Redesigning a nanobody against a bacterial thioesterase domain

The starting design is a nanobody that lies along one strand and the neighbouring helices of a thioesterase domain-containing protein from an Alphaproteobacteria bacterium. The structures and the effects on binding all come from computer modelling, not measurement.

Target sequence: MEGATHYLPLRVQYEDTDLSGAVYHANYLKFMERGRSDYVRLIAIDQTALAAGPEGVFFVVRHCAIAFLKPARLDDRLQVRTRFTGDSGARLNCTQSVWRGTENLARADITLACVGKDGRPKRLPAILRQAVADLLTDAE

Starting nanobody: QVQLQESGGGLVQAGGSLRLSCAASGSIGKNSFMGWYRQAPGKQREFVAISLGGSGLYAGSVKGRFTISRDNAKNTVYLQMNSLEPEDTAVYYCNVHIGGVRYWGQGTQVTVSA

Modelled complex:
């Protein structure tokens, strides 16, 4: 399903901010990671099954290009938006953005590497592709 | 055993809006996925939207026009459909996914006229 968009609502907590009440810039990466984790859970159902056993895989960030556009502040209601844009072997690309209403606060292009338990690259698992297909088709 | 009852379908002109509802009977828990699929005549059923908690995932064809929401107290999921197009004409099915088992409603017809 190319083009599908996931969103995760979240609220800025006190722990996300500095004394000024503004979100510390590194915490946008944490918000984005939670968005990706929730997305995978919606399509794969069980992330621990993906990591289990000798064939298990993990996703690690290999590259992140992020722009910080406007600050978020304590108690802001934010939405993390995630779209996966493609894959190339052991890599998975996505774009992510953080929004407050109609206002874009941050935007990132992210490359994830699919790695095995030994840390070496692995191709995107067929079981994950099947889970996406099962999610998108009905009669299973 | 879960039974699903959809409502809110009907005939609407292009550009209009509809809100679909799906009430689940039985215990579905907070960890259940609730969502919507649709099937146009002569086509396979396709994914529309799914929700877990407050998050949602939408098919690219409906992004920005449709909003899924959930009332856990009523065991009910909603699909707000705005800016409807004739291509949205289909039978819309509610789906609940619990512990590897999918439960389906009987469907509600949505027809969007030009």
């Amino acid at each position: 399903m190319e083009g599908a968009t996931h969103y995760l609502p979240l609220r800025v907590q006190y722990e996300d901010t500095d004394l000024s009440g503004a979100v510390y810039h590194a915490n946008y990466l944490k918000f984005m990671e939670r968005g990706r984790s929730d997305y995978v859970r919606l399509i794969a159902i069980d992330q621990t099954a993906l990591a289990a056993g000798p064939e298990g895989v993990f996703f690690v960030v290999r590259h992140c290009a992020i722009a910080f556009l406007k600050p978020a502040r304590l108690d802001d209601r934010l939405q993390v938006r995630t779209r996966f844009t493609g894959d190339s072997g052991a890599r998975l690309n996505c774009t992510q953005s953080v929004w407050r209403g109609t206002e874009n606060l941050a935007r990132a292009d992210i490359t994830l590497a699919c790695v095995g338990k030994d840390g070496r690259p692995k191709r995107l698992p067929a079981i994950l592709r099947q889970a996406v297909a099962d999610l998108l088709t009905d009669a299973e | 055993q879960v039974q699903l009852q959809e409502s809110g379908g009907g005939l609407v002109q292009a550009g209009g809006s509809l809100r679909l509802s799906c009430a689940a009977s039985g215990s579905i828990g907070k960890n259940s996925f609730m969502g919507w699929y649709r099937q146009a005549p002569g086509k396979q059923r396709e994914f529309v939207a799914i929700s877990l908690g407050g998050s949602g995932l939408y098919a690219g064809s409906v992004k920005g026009r449709f909003t899924i929401s959930r009332d856990n107290a009523k065991n009910t999921v909603y699909l707000q459909m705005n800016s409807l197009e004739p291509e949205d004409t289909a039978v819309y099915y509610c789906n609940v996914h619990i512990g590897g088992v999918r439960y389906w409603g009987q469907g509600t017809q949505v027809t969007v006229s030009a």

Numbering is sequential along each chain rather than following an antibody scheme. In the binder's CDR2, Gly56 and Tyr58 form backbone hydrogen bonds with Tyr7 and Thr5 of the target strand. Binder Ser55 hydrogen bonds to target Asp38 and rests on Leu8, while binder Leu57 packs against target His6 and Tyr39. Phe33 of CDR1 covers target Arg41, Leu42 and Ile45, and the nanobody framework reaches target Leu135, Leu136 and Asp138. This design is the current lead at the outset, and every replacement is made in the binder.

The first design combines Gly54Ile, Leu57Gln and Tyr58Met, and predicted affinity falls sharply. Gly54 only grazes target Pro9, but Leu57 and Tyr58 hold the target strand, and the variant has no reliable pose. Losing their nonpolar and aromatic packing is a plausible cause, though the replacements cannot be separated.

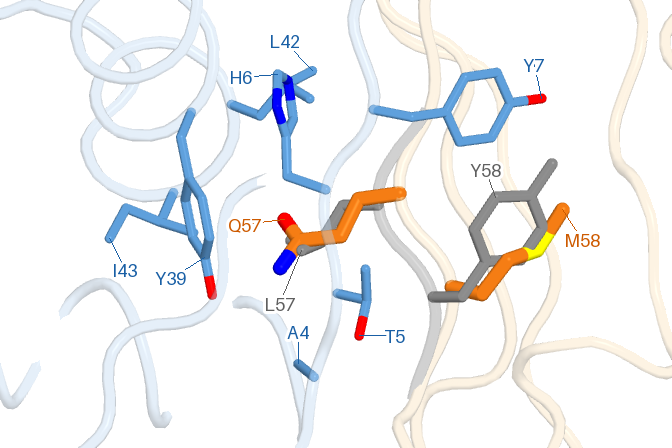
Leu57Gln and Tyr58Met laid onto the earlier pose near target Thr5, His6, Tyr7 and Tyr39, with old side chains gray, new ones orange and target residues blue. Here and below, any dashes link polar atoms that lie close in one sampled model; the discussion ignores those that don't recur across predictions.

Ser55Ala alone is predicted to bind much more weakly. Alanine lacks the hydroxyl that serine can offer target Asp38, and no dependable pose emerges. That hydrogen bond probably helps fix CDR2 in place.

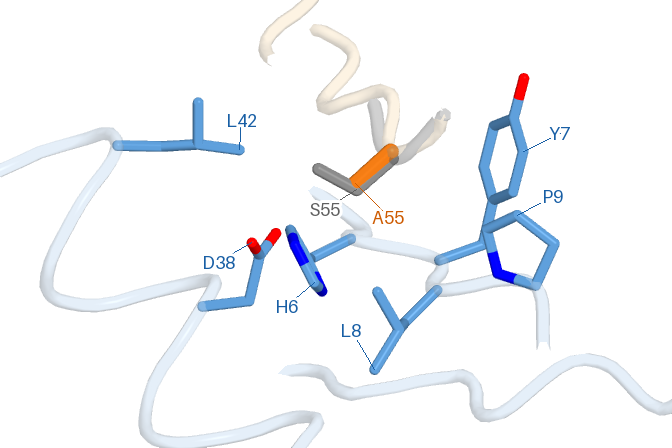
Ser55Ala laid onto the earlier pose, with target Leu8 and Asp38.

With Phe33Pro, Ser55Gly and Leu57Arg, predicted affinity is about unchanged, so the current lead stays. The nanobody docks differently, however. Pro33 and Gly55 hardly touch the target, while Arg57 leaves target His6 and Tyr39 to hydrogen bond with the backbone of Ile43 and Ala44 and pack on Ile127. This says little about what the original pose tolerates.

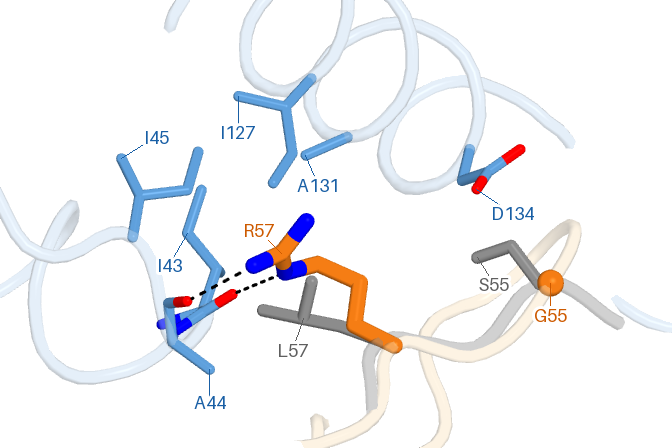
Leu57Arg and Ser55Gly near target Ile43, Ala44, Ile127 and Asp134, with the old binder laid onto the new pose.

Gly54Glu with His97Arg is predicted to improve binding, and this becomes the current lead. Glu54 packs on target Pro9, which glycine only brushes. In CDR3, Arg97 gives up histidine's packing on target Ile45 and merely skims Leu42, Ile43 and Ala44. Binder Ile50 and Leu57 also gain contact with target Leu42. The extra packing may explain the gain, but neither replacement can claim it alone.

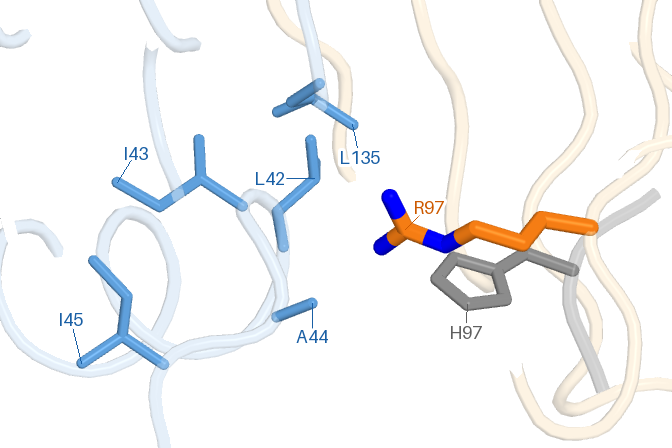
His97Arg beside target Leu42, Ile43, Ala44 and Ile45.

Next comes Phe33Ile, and predicted affinity rises a great deal, making this the current lead. Phenylalanine at this stage packs on target Leu42 and Ala44, whereas isoleucine keeps only Leu42, and binder Trp104 loses target Asp138. The contacts do not explain the improvement, although a compact aliphatic side chain may fit the helix better than a ring.

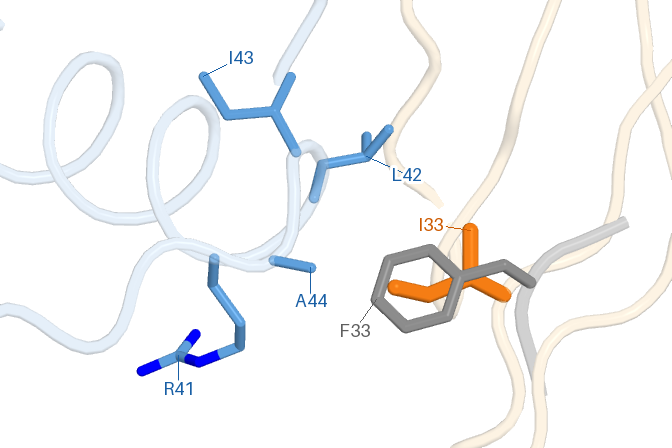
Phe33Ile with target Leu42 and Ala44.

Leu57Ile is predicted to impair binding. Leucine in the current lead spans target Ala4, Thr5, His6, Tyr39 and Leu42. Isoleucine, which branches closer to the backbone, misses Ala4 and Thr5, and binder Gly60 loses its backbone hydrogen bond to target Gly3. The hold on the target's N-terminal end seems to loosen.

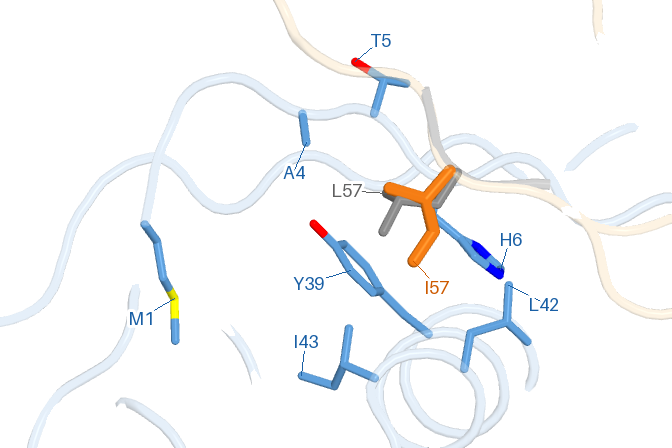
Leu57Ile among target Ala4, Thr5, His6, Tyr39 and Leu42.

For Gly53Val, predicted affinity falls steeply. Neither residue makes steady contact with the target, yet binder Ile33, Leu52 and Glu54 lose their packing on target Leu42, Arg41 and Pro9, respectively. Glycine permits backbone angles that valine resists, so the replacement probably distorts CDR2.

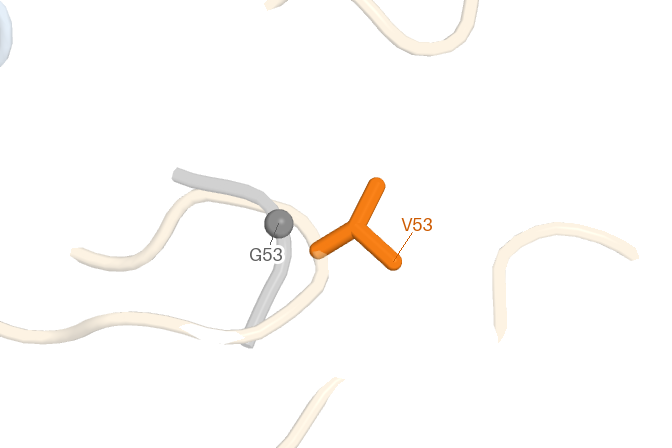
Gly53Val, with no target residue close enough to be drawn.

Gly56Tyr leaves predicted binding much as it is and is not kept. The backbone hydrogen bond to target Tyr7 survives, and the new side chain packs on Tyr7 and hydrogen bonds to target Gln79. Binder Phe47 and Trp104 pick up contacts too. There is evidently room for a ring here, but more contacts need not mean a predicted gain.

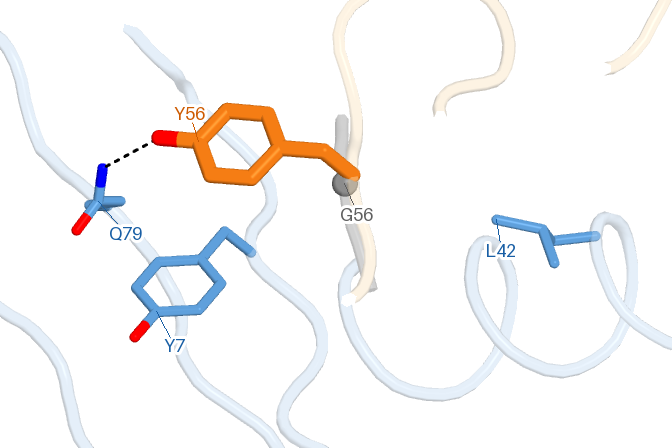
Gly56Tyr with target Tyr7 and Gln79.

The design carrying Ser55Ala and Gly56Thr is predicted to bind more weakly. Thr56 preserves the backbone bond to target Tyr7, but Ala55 loses the hydrogen bond to target Asp38 and only brushes Leu8. Binder Ile33 also slips off target Leu42. The missing hydroxyl is the likely culprit, given the earlier result for Ser55Ala alone.

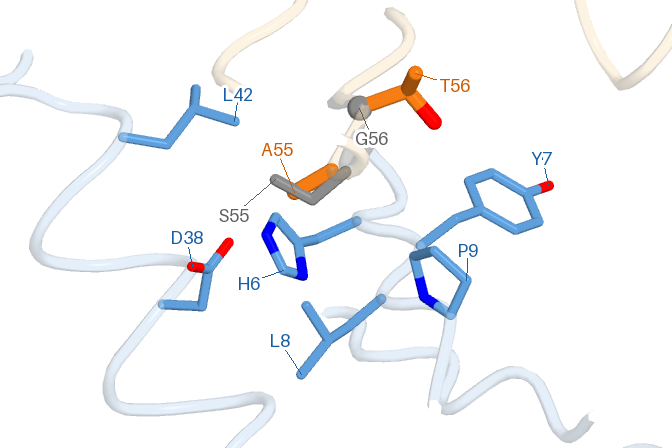
Ser55Ala and Gly56Thr with target Tyr7, Leu8 and Asp38.

Tyr58Ile makes no real difference to predicted affinity, and the tyrosine stays. Isoleucine keeps the backbone bond to target Thr5 but not the packing on Tyr7. Elsewhere, binder Ile68 meets target Tyr7 and binder Leu52 meets target Ile45, while binder Ile33 loses target Leu42. The backbone at position 58 appears to matter more than the ring.

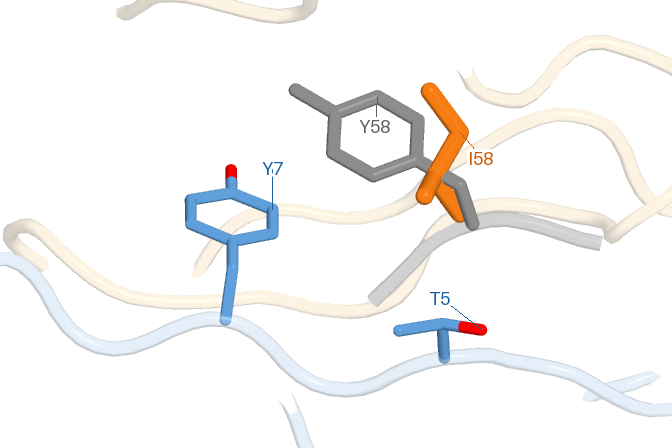
Tyr58Ile with target Thr5 and Tyr7.

Leu57Asn is predicted to impair binding severely, and the model finds no convincing pose. Asparagine is close to leucine in size, but its polar amide is presumably a poor match for the largely nonpolar niche formed by target His6, Tyr39 and Leu42.

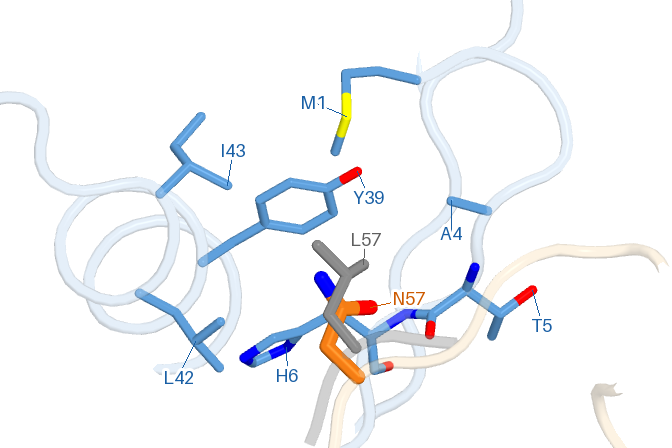
Leu57Asn laid onto the earlier pose among target His6, Tyr39 and Leu42.

Combining Leu52Ile, Ser55Gly and Leu57Gln makes predicted affinity fall a long way, with no trustworthy pose. The design alters Leu52, which packs on target Arg41 and Leu42, removes the partner of target Asp38 and puts an amide at position 57. Any of these could contribute.

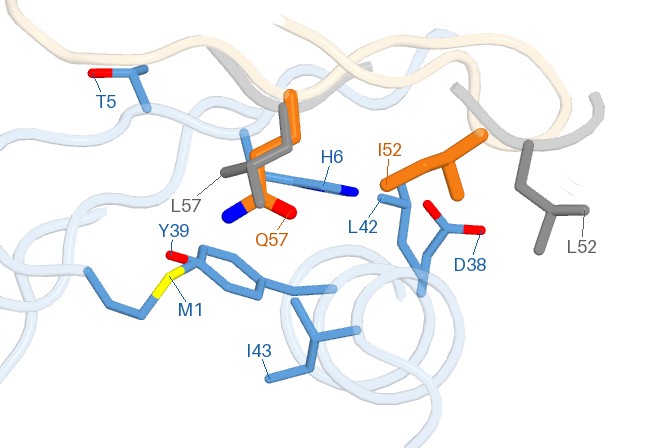
Leu57Gln and Leu52Ile laid onto the earlier pose near target His6, Tyr39 and Leu42.

Leu57Trp is predicted to bind far more weakly, and its placement is uncertain. Tryptophan is hydrophobic, but probably too bulky for the space leucine fills between the target's strand and helix.

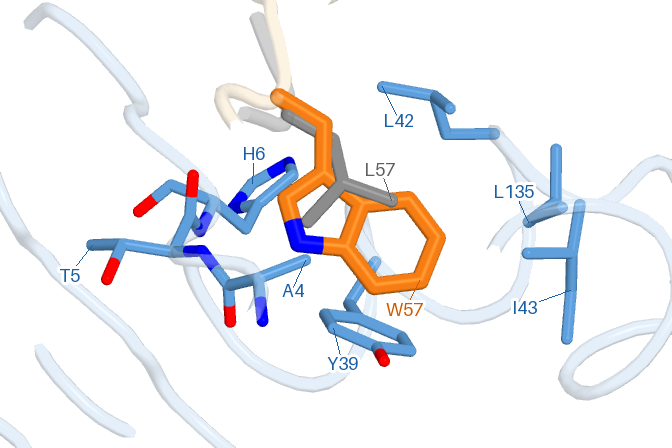
Leu57Trp with target His6, Tyr39, Leu42 and Leu135.

With Leu52Tyr and Ser55Thr, predicted affinity falls heavily and no settled pose remains. Threonine retains a hydroxyl, but its extra methyl may crowd target Leu8 and Asp38. Equally, tyrosine may be too large beside target Arg41 and Leu42.

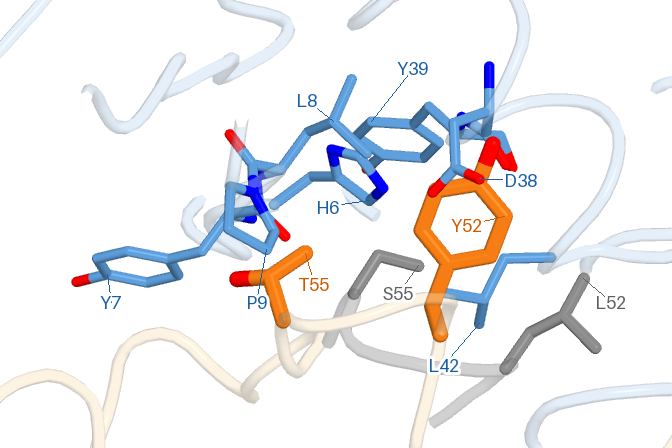
Ser55Thr and Leu52Tyr laid onto the earlier pose near target Leu8, Asp38 and Leu42.

Ser51Ala, Glu54Asp and Leu57Ile together are predicted to impair binding greatly. Position 51 loses its faint touch on target Leu42, and Asp54 still packs on target Pro9. Ile57 again gives up target Ala4 and Thr5, though it reaches Leu135. These modest contact changes do not account for so large a drop.

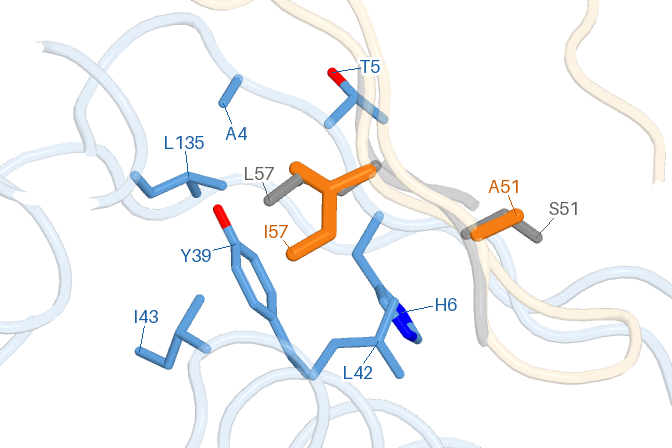
Leu57Ile and Ser51Ala with target His6, Tyr39, Leu42 and Leu135.

The design with Leu52Ile, Ser55Leu and Arg97Met is predicted to bind much more weakly and cannot be placed with confidence. Arg97 has only glancing contacts to lose, so suspicion falls more on CDR2, where a bulky leucine cannot replace serine's hydrogen bond to target Asp38.

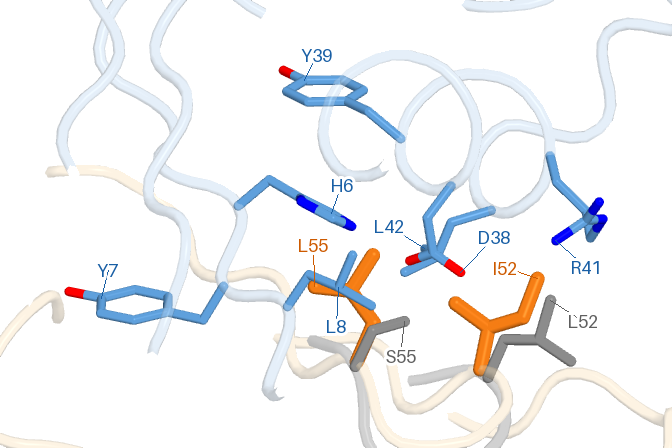
Ser55Leu and Leu52Ile laid onto the earlier pose near target Leu8, Asp38, Arg41 and Leu42.

With Leu52Gly, Gly56Tyr and Leu57Ile, predicted affinity rises, and this becomes the current lead. The pose shifts. Gly52 only grazes target Arg41 and Leu42, Tyr56 keeps the backbone bond to target Tyr7, and Ile57 packs on target His6, Tyr39 and Leu42. Binder Arg97 now hydrogen bonds to the backbone of target Leu42 and packs on Ala44, and binder Phe47 gains target Ala4, while some contacts with target Gly3, Leu135 and Leu136 go. Alone, Gly56Tyr is neutral and Leu57Ile unfavorable, so removing the Leu52 side chain may let the nanobody settle differently, though Leu52Gly is never tested by itself.

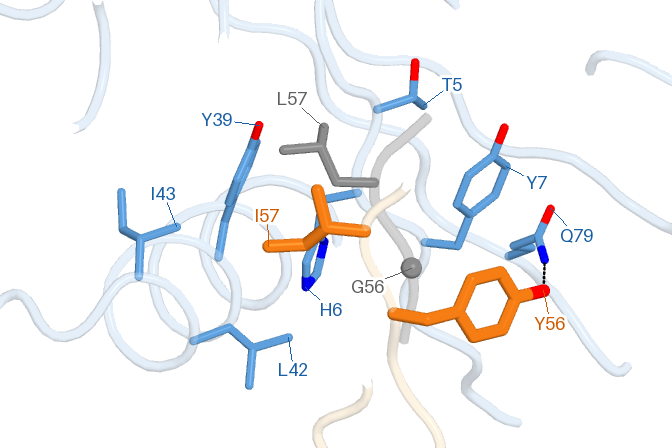
Leu57Ile and Gly56Tyr with target His6, Tyr7, Tyr39 and Leu42.

Ser55Gly, Tyr56Gln and Ile57Asn are predicted to impair binding drastically, leaving no reliable pose. Glutamine could in principle keep the backbone bond to target Tyr7, so the likelier causes are losing the bond to target Asp38 and placing an amide against target Tyr39 and Leu42.

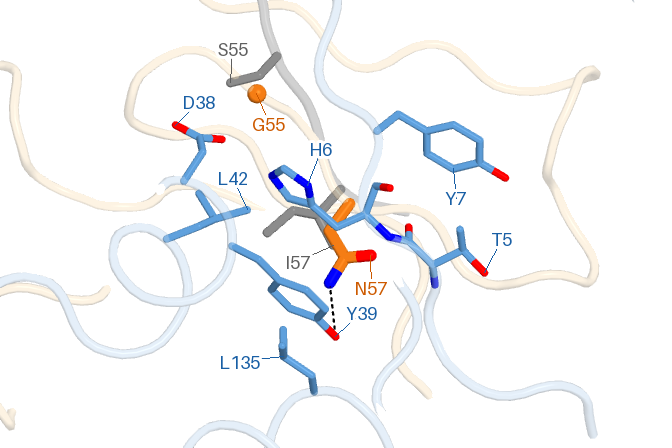
Ile57Asn and Ser55Gly near target His6, Asp38, Tyr39 and Leu42.

The best design overall carries Phe33Ile, Leu52Gly, Gly54Glu, Gly56Tyr, Leu57Ile and His97Arg. It is predicted to bind far more tightly than the start, with a confidently modelled interface that includes a salt bridge from binder Lys63 to target Glu2.

Final nanobody: QVQLQESGGGLVQAGGSLRLSCAASGSIGKNSIMGWYRQAPGKQREFVAISGGESYIYAGSVKGRFTISRDNAKNTVYLQMNSLEPEDTAVYYCNVRIGGVRYWGQGTQVTVSA

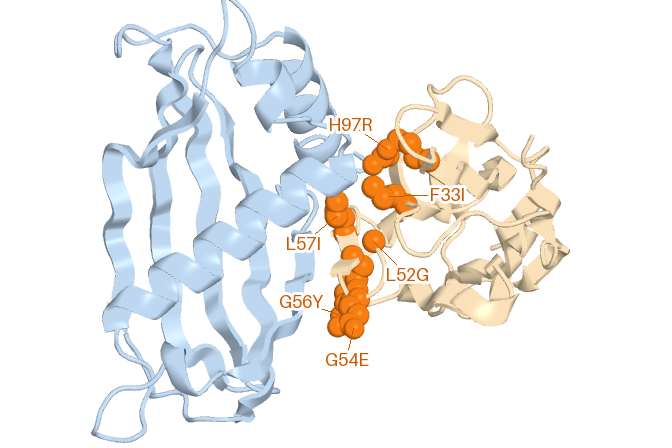
The whole final complex, with the target pale blue, the binder pale orange and side chains that differ from the start as orange spheres.

Against this target, the predictions favor a CDR2 that pairs with the Thr5 to Tyr7 strand through the backbone of binder positions 56 and 58, where side chains have some freedom. They favor Ser55 as the partner of target Asp38, and a medium aliphatic residue at 57 against target His6, Tyr39 and Leu42, with leucine or isoleucine depending on the neighbouring residues. Binder position 33 prefers isoleucine to phenylalanine on target Leu42, and Gly53 is best kept, probably for loop shape. Gly52, Glu54 on target Pro9 and Arg97 at the helix end also feature, but are supported only in combination. For this pose, the predictions argue against replacing Ser55, putting a polar or bulky residue at 57, or stiffening the loop at 53.